# An antibody Fv against a Campylobacterales cofactor biosynthesis protein

The binder covered a lysine-rich spread of loops, the neighbouring strands and a small piece of helix on its target, a dinitrogenase iron-molybdenum cofactor biosynthesis domain-containing protein from Campylobacterales.

Target sequence: MIVFPVKTNKENASVSPLFGKAKYFAFYDGETVKIEANPYNKGSMIIDWFLSKGVDKIVIKEMGIKPFNKLKNTNIKVLYAGDDKVTTNEVIENFENNTLKLISEEELLIIVKNHKGAKAH

Starting Fv: VH: QVQLQQWGAGLLKPSETLSLTCAVYGGSFNDYLFSWIRQPPGKGLEWIGEIDDDGDTYYNPSLKSRVTISVDTSKNQFSLKLSSVTAADTAVYYCARRPFFDSEVLGENWGQGTLVTVSS VL: DVVMTQSPLSLPVTPGEPASISCRSSQSRVKYEVSNVLDWYLQKPGQSPQLLIYLNYKRASGVPDRFSGSGSGTDFTLKISRVEAEDVGVYYCMQQSALLDTFGQGTKVEIK

Folding the sequences together gives this model.
Amino acid sequence: MIVFPVKTNKENASVSPLFGKAKYFAFYDGETVKIEANPYNKGSMIIDWFLSKGVDKIVIKEMGIKPFNKLKNTNIKVLYAGDDKVTTNEVIENFENNTLKLISEEELLIIVKNHKGAKAH
Amino acid sequence: QVQLQQWGAGLLKPSETLSLTCAVYGGSFNDYLFSWIRQPPGKGLEWIGEIDDDGDTYYNPSLKSRVTISVDTSKNQFSLKLSSVTAADTAVYYCARRPFFDSEVLGENWGQGTLVTVSS
Amino acid sequence: DVVMTQSPLSLPVTPGEPASISCRSSQSRVKYEVSNVLDWYLQKPGQSPQLLIYLNYKRASGVPDRFSGSGSGTDFTLKISRVEAEDVGVYYCMQQSALLDTFGQGTKVEIK
């Protein structure tokens, strides 16, 4: 099962650049898309929520330090959505075609260091 | 602090195109959805649609064939066009800015409303 | 299509007393499985609507703690623990769904 943040709960919602504070997440099990409201306000709790749903892959544009620290203790793989805007259906198509880049822990740390909140402060 | 100001023609004839503009003052344009909502006189609210800061749109299916929402990020503005108007389109039209993330600091803001009357 | 049904449509209140407004959604079939989310708005006389409650239960910034939202699935409630004179106006629920956002008909709250 893959998960990614989305800007709204509408069909084919665009991927949110914000992970930890996203209002909605799209879950894809290989057959159906489920869009759920984020019940949490902390990145570590979001990762535990994903584990409870059987998530094994996350598709991101950005990630903060808190979800990153929790993620290191899991077998969840991270895929990159890219810099350009992308919709839910495009993420699914790219995932099915194996065109999403798998991100190493080192590459993910670079993304975390460059995260908008860390750079703003 | 954050203010949405809206403008456009208030009196239309049947078959004309409604055109409204909304500008965001004192606040961010990025990280928001921008919505249009209307309220016929003495009636309730109807969602028309929304556009995100990247230009992706979501429209009420009942209006989709006649609606265009667009953004101009260089001016912090978004607009509504509703084609082929009838008397049923007479309403106060509101613009709104809603964050697409959950933050204690950021909130939702609405414009002042514009009455658009379509003559019968 | 989603239909949002509010009850009551008119609610005369006495300041200092509690008030409650209910909202029920009809559900439509969608390609996506989407958890519907409910927001509550207040439109004071002569004003634009203002957000009170979002994501079913969260208070918007600056909204007093006398306002609370609850419910899930198809049945939702807004409660005002102690009504104040400034709370008059029309209250709308709005459901965010896969295809559209849908407002209820409104509940007019007035001082008795």
């Amino acid at each position: 099962m893959i998960v990614f943040p989305v800007k709204t709960n509408k069909e084919n919602a665009s991927v949110s650049p914000l992970f930890g504070k996203a209002k909605y997440f799209a879950f894809y099990d290989g057959e159906t898309v489920k869009i759920e409201a984020n019940p949490y306000n902390k990145g570590s709790m979001i990762i535990d929520w994903f584990l409870s749903k059987g998530v094994d892959k996350i598709v991101i544009k950005e990630m903060g330090i808190k979800p990153f620290n929790k993620l290191k203790n899991t077998n969840i793989k991270v895929l990159y959505a890219g810099d350009d805007k992308v919709t839910t259906n495009e993420v699914i198509e790219n995932f099915e075609n194996n065109t999403l880049k798998l991100i190493s822990e080192e590459e993910l740390l670079i993304i975390v260091k460059n995260h908008k909140g860390a750079k703003a402060h | 602090q954050v203010q949405l100001q809206q403008w456009g023609a208030g009196l239309l004839k049947p078959s004309e195109t409604l055109s409204l503009t909304c500008a965001v003052y004192g606040g961010s344009f990025n990280d928001y959805l921008f919505s249009w909502i209307r309220q016929p006189p003495g009636k309730g609210l109807e969602w028309i649609g929304e556009i995100d800061d990247d230009g992706d749109t979501y429209y009420n299916p009942s209006l989709k064939s006649r609606v265009t929402i667009s953004v101009d990020t260089s001016k912090n503005q978004f607009s509504l066009k509703l084609s082929s108007v009838t008397a049923a389109d007479t309403a106060v039209y509101y613009c709104a800015r809603r964050p697409f993330f959950d933050s204690e600091v950021l909130g939702e803001n609405w414009g002042q409303g514009t009455l658009v009357t379509v003559s019968s | 299509d989603v239909v949002m049904t509010q009850s009551p449509l008119s609610l005369p209140v006495t300041p200092g007393e509690p008030a409650s407004i209910s909202c029920r959604s009809s559900q439509s079939r969608v390609k996506y499985e989407v958890s519907n989310v409910l927001d509550w708005y207040l439109q004071k006389p002569g004003q634009s609507p203002q957000l009170l409650i979002y994501l079913n239960y969260k208070r918007a910034s600056g909204v007093p703690d006398r306002f609370s939202g609850s419910g899930s699935g198809t049945d939702f409630t807004l409660k005002i623990s102690r009504v104040e004179a400034e709370d008059v106006g029309v209250y709308y629920c709005m459901q965010q769904s896969a295809l559209l956002d849908t407002f209820g008909q409104g509940t007019k709250v007035e001082i008795k």

All structures and binding effects here came from computation, not measurement. The prefixes H: and L: mark the binder's heavy and light chains, and residues without a prefix belong to the target. Numbering is sequential along each chain and follows no antibody scheme. Each trial was made on the incumbent, the best design so far, and compared with it.

## The loop from K7 to S14

Trial 1 changed L to N at position H:33, in CDR-H1. The mutation was predicted to compromise affinity for the target. The leucine had only grazed K7 and T8, and the variant gave no reliable pose to inspect. A nonpolar side chain may have helped shape the site despite making so little contact.

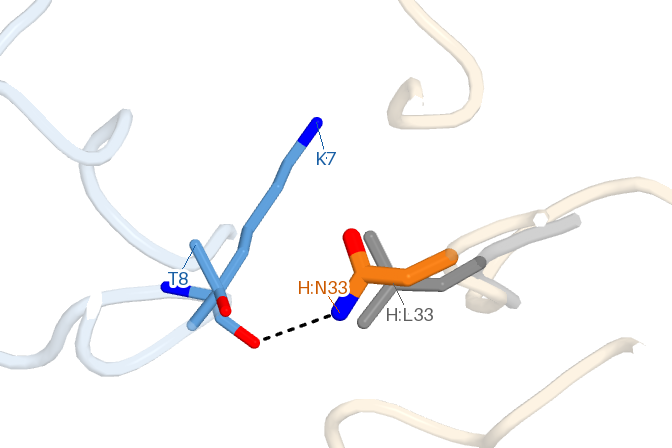
L to N at H:33 near K7 and T8, with the old side chain gray, the new one orange and target residues blue. Throughout, dashed lines are the polar contacts of just the one model drawn; the discussion ignores those that don't recur across predictions.

Trial 2 combined L to Q at position H:33 with Y to L at position H:58, in CDR-H2. With both present, the binder's hold was expected to loosen greatly. H:Y58 had lain against T8, K10 and A13 and hydrogen-bonded to the S14 backbone. Leucine offered neither ring nor hydroxyl, but the variant could not be placed with confidence, and either mutation could have contributed.

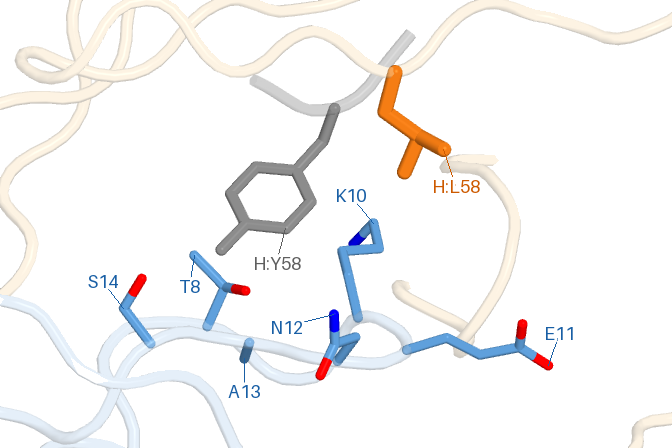
Y to L at H:58, with T8 and the stretch from K10 to S14.

Trial 3 paired P to K at position H:99, in CDR-H3, with S to L at position L:97, in CDR-L3. The variant's modelled binding fell far below the incumbent's. The original residues had hydrogen-bonded through their backbones to K23 and K10, respectively. No dependable pose emerged, though the larger side chains might have disturbed either loop.

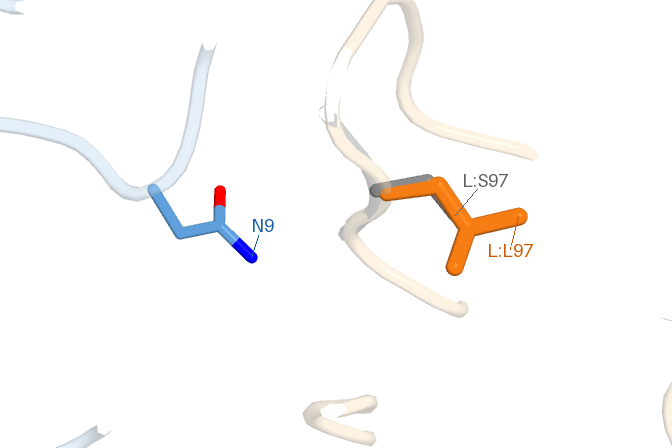
S to L at L:97, beside N9.

## The light-chain loops and the target's strand edge

Trial 4 changed A to P at position L:98, in CDR-L3. The mutation boosted predicted affinity and was carried forward. Alanine and proline made the same main-chain hydrogen bond with the E11 backbone, so contacts did not explain the gain. Proline restricts backbone rotation and may have steadied the loop in its bound shape.

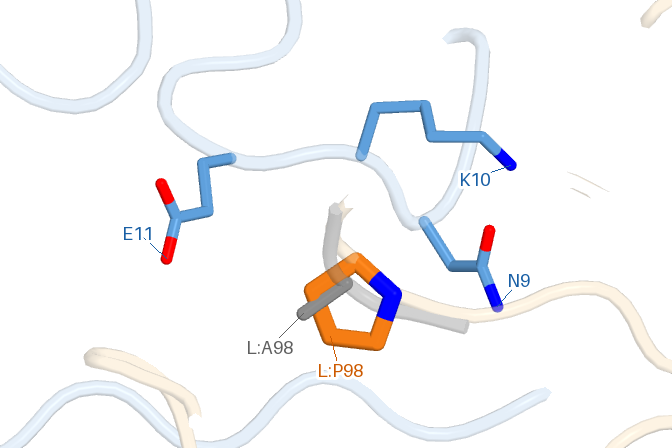
A to P at L:98, with N9, K10 and E11.

Trial 5 combined E to K at position L:33, in CDR-L1, with L to E at position L:100, in CDR-L3. Provided both were present, the hold was predicted to tighten, and this variant became the incumbent. L:K33 kept the backbone pairing with V33 and I35, still rested on K34 and also reached T32. The starting design's salt bridge from L:E33 to K34 had already been absent before this trial.

L:E100, like the leucine, only brushed K10, though its negative charge may have suited that lysine. Elsewhere, H:Y58 gained a hydrogen bond to the E11 backbone, L:Y32 met N12 and L:L55 met Y24, while H:W47 lost its packing against K10. Neither mutation could be credited alone.

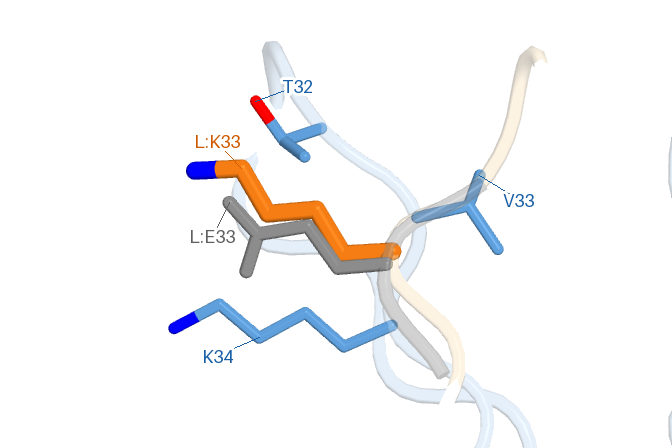
E to K at L:33, alongside T32, V33 and K34.

Trial 6 changed Q to H at position L:96, in CDR-L3. The variant's computed binding outperformed the incumbent's, and the histidine was kept. The backbone hydrogen bond to N9 survived, while glutamine's hydrogen bond to Y24 disappeared. The ring may have fitted the local space better, but no new contact accounted for the gain.

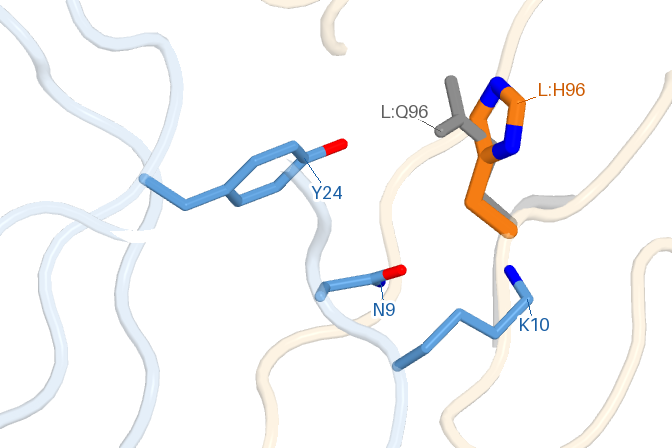
Q to H at L:96, with N9, K10 and Y24.

## CDR-H3 and the surface around P17 and K23

Trial 7 changed F to E at position H:100. The mutation severely compromised predicted affinity. Phenylalanine had covered K7 and P17, whereas glutamate stayed against K7 and formed a salt bridge with it but left P17. Packing was also lost between H:D52 and K7, H:D56 and K85, and H:L55's light-chain namesake, L:L55, and K23. K7 already had acidic partners in CDR-H2, so another probably could not repay the lost nonpolar contact.

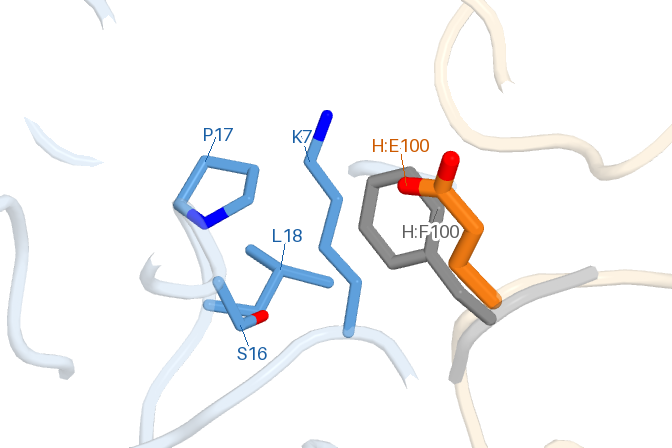
F to E at H:100, with K7, S16, P17 and L18.

Trial 8 changed P to G at position H:99. With glycine there, the binder's hold was expected to loosen. The backbone hydrogen bond to K23 remained, suggesting that the cost lay in added flexibility next to H:F100.

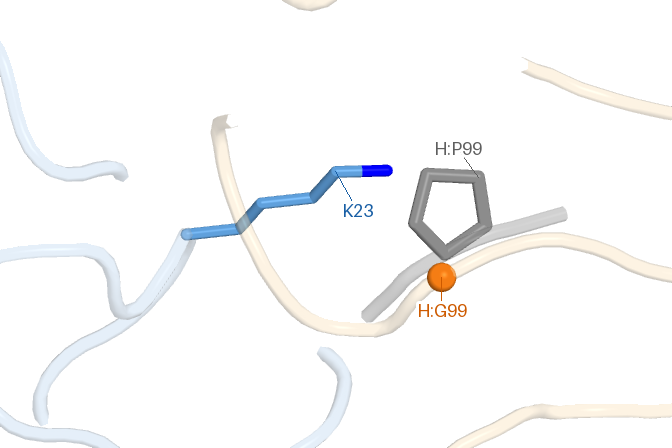
P to G at H:99, beside K23.

Trial 9 changed V to N at position H:105. The variant's modelled binding paralleled the incumbent's, and it was not adopted. Neither residue made lasting contact with the target, which probably explained the tolerance for a polar side chain.

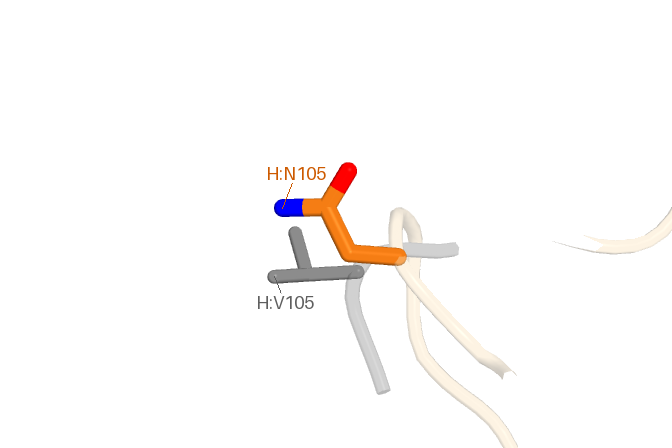
V to N at H:105, with no target residue near enough to draw.

## The surroundings of K10 and K7

Trial 10 changed E to D at position L:100. The mutation left predicted affinity about the same, and glutamate stayed. The shorter acid likewise only skimmed K10, while L:P98 gained contact with E11. Exact reach seemed unimportant here.

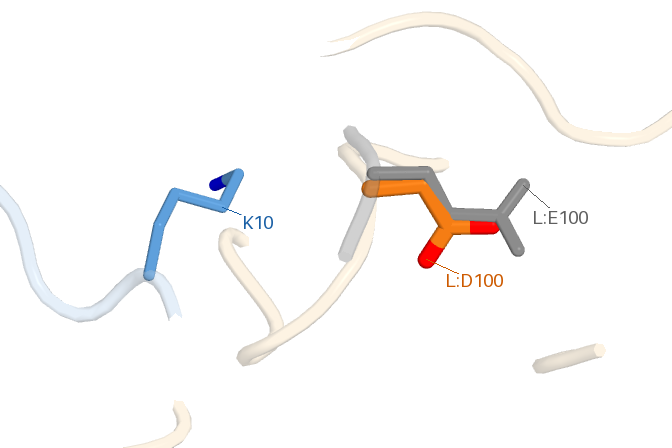
E to D at L:100, near K10.

Trial 11 combined V to L at position L:34, in CDR-L1, with H to T at position L:96. Given this pair, the hold was predicted to loosen sharply. L:L34 sat against N9 and I35 as valine had, L:T96 kept the backbone bond to N9, and H:E104 gained a hydrogen bond to N41. These contacts did not explain the loss, which might have reflected side-chain shape at either site.

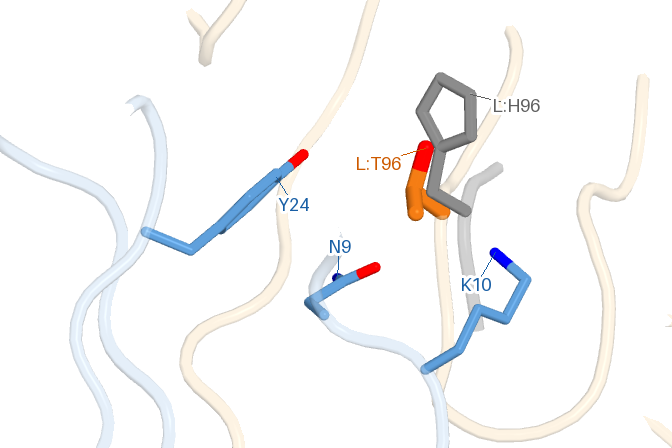
H to T at L:96, with N9, K10 and Y24.

Trial 12 paired F to E at position H:100 with E to G at position H:104. The variant's computed binding greatly underperformed the incumbent's. H:E100 again traded P17 for a salt bridge to K7, and H:D52 and H:D56 lost their packing against K7 and K85, respectively. Glycine removed only a glancing contact with N41. Trial 7 had shown that the H:100 mutation alone sufficed for a large drop.

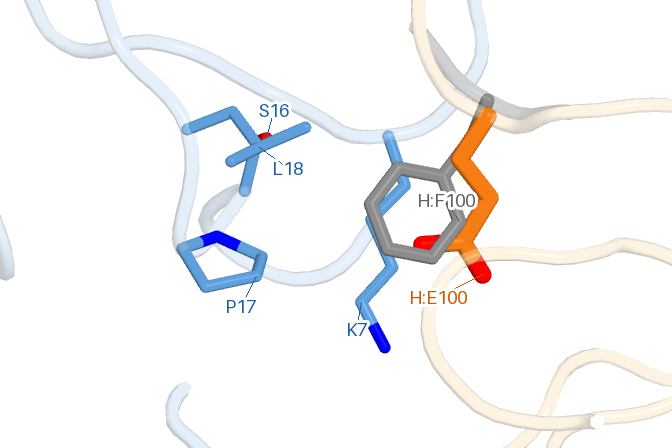
F to E at H:100 in the paired variant, with K7, S16, P17 and L18.

Trial 13 changed D to N at position H:53, in CDR-H2. The mutation was predicted to spare affinity, and the incumbent stood. A salt bridge to K7 became a hydrogen bond. With H:D52 and H:D54 nearby to balance the lysine's charge, a neutral polar partner was apparently enough.

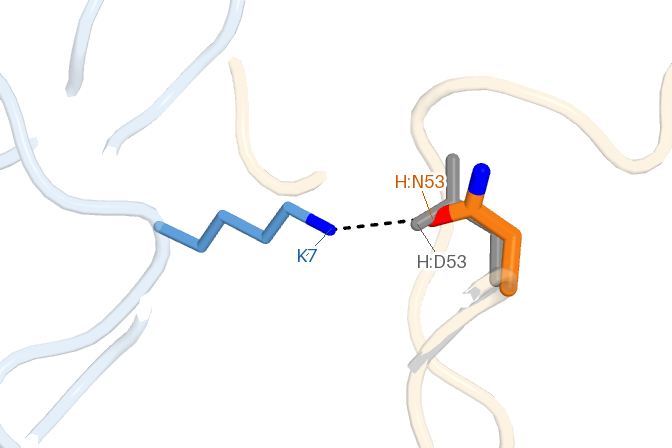
D to N at H:53, beside K7.

Trial 14 changed F to Q at position H:100. With glutamine present, the modelled hold loosened greatly. Contact with K7 persisted and contact with P17 went. H:F101 picked up P17, while H:D52 stopped packing against K7. Since glutamine is neutral, the missing ring seemed a better explanation than charge for the losses at this position.

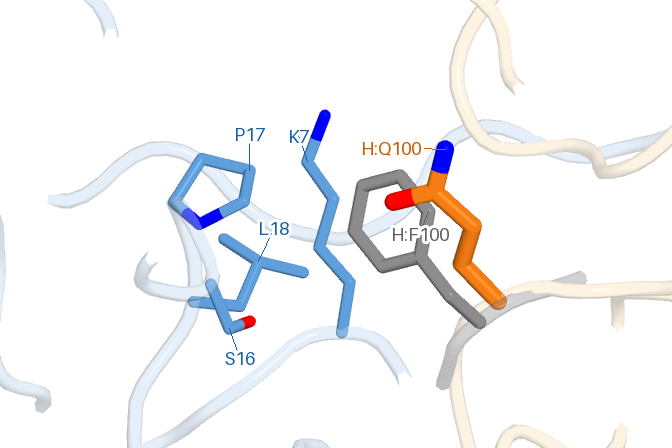
F to Q at H:100, with K7, S16, P17 and L18.

## CDR-L1 and the P17 patch

Trial 15 changed K to H at position L:31. The variant's predicted binding underperformed the incumbent's. Lysine had lightly touched E11 and N89, whereas histidine made no persistent contact. L:Y32 lost N12, although L:K33 gained contact with T32. A long, positive side chain may have been useful near the acidic E11.

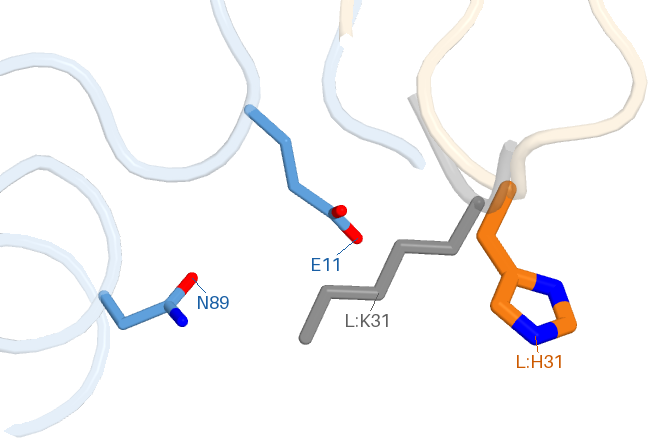
K to H at L:31, with E11 and N89.

Trial 16 combined F to E at position H:100 with V to Y at position L:37. Together the mutations severely compromised computed affinity. Tyrosine preserved valine's contact with Y24, reached A37 and hydrogen-bonded to its backbone. H:E100 once more bridged to K7 and gave up P17. Because that mutation was so costly alone, the tyrosine's own effect remained unknown.

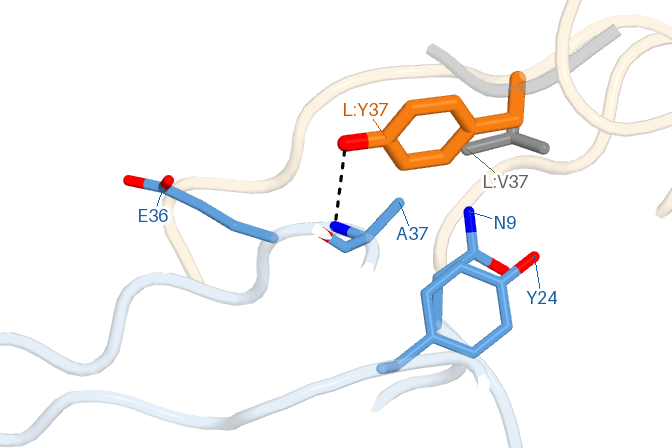
V to Y at L:37, with N9, Y24, E36 and A37.

Trial 17 paired F to Y at position H:100 with K to Y at position L:33. With both tyrosines present, the hold was expected to stay about level, and neither was retained. H:Y100 covered K7 and P17 as phenylalanine had. L:Y33 kept the backbone pairing with V33 and I35 and the contact with K34, and added T32. This fitted a need for a ring at H:100, although offsetting effects could not be excluded.

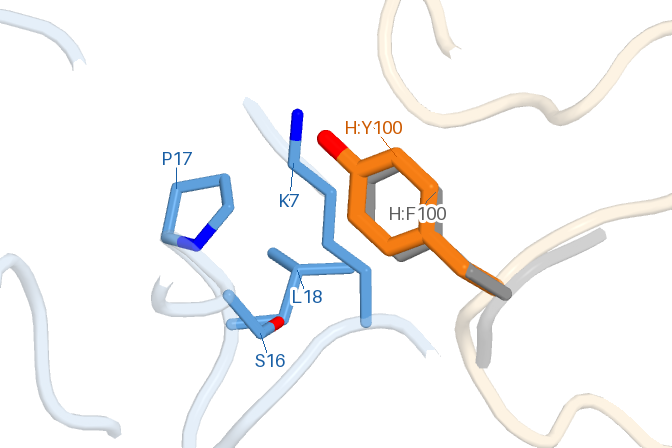
F to Y at H:100, with K7, S16, P17 and L18.

## The whole interface

The best design was the one from trial 6, with predicted binding far better than the start's. It carried E to K at position L:33, Q to H at L:96, A to P at L:98 and L to E at L:100, with the heavy chain unchanged.

Final Fv: VH: QVQLQQWGAGLLKPSETLSLTCAVYGGSFNDYLFSWIRQPPGKGLEWIGEIDDDGDTYYNPSLKSRVTISVDTSKNQFSLKLSSVTAADTAVYYCARRPFFDSEVLGENWGQGTLVTVSS VL: DVVMTQSPLSLPVTPGEPASISCRSSQSRVKYKVSNVLDWYLQKPGQSPQLLIYLNYKRASGVPDRFSGSGSGTDFTLKISRVEAEDVGVYYCMQHSPLEDTFGQGTKVEIK

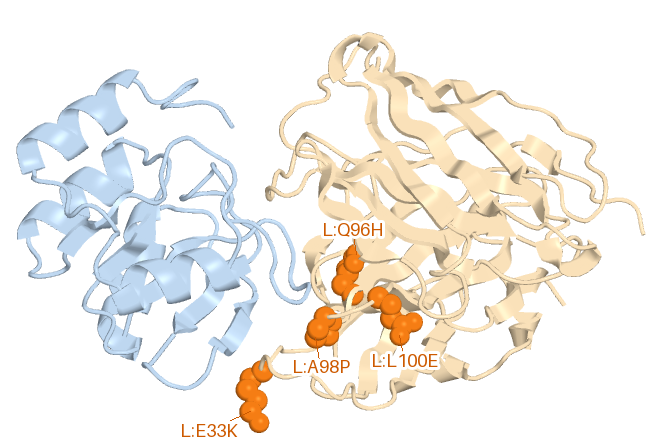
The final complex, with the target pale blue, the binder pale orange and side chains that differ from the start as orange spheres.

In the heavy chain, the predictions favored an aromatic ring at H:100 across K7 and P17, preceded by proline at H:99, and leucine over asparagine at H:33. The confidently modelled final interface also placed H:F101 against L18 and K21, H:Y58 against K10, and the CDR-H2 aspartates around K7 and K85. Among those acids, H:53 tolerated a neutral amide.

In the light chain, the predictions favored histidine at L:96 and proline at L:98 along the stretch from N9 to E11, lysine at L:31, and L:K33 together with an acid at L:100. L:33 paired with the target strand through its backbone whichever side chain was tried. It was flanked by L:Y32 and L:V34 against I35, while L:D101 formed a salt bridge with K10.

The predictions argued against replacing the H:100 ring with glutamate or glutamine, putting glycine at H:99, or combining L:L34 with L:T96. Overall, they favored keeping aromatic packing and apparently well-braced loops over adding a salt bridge at the ring's expense.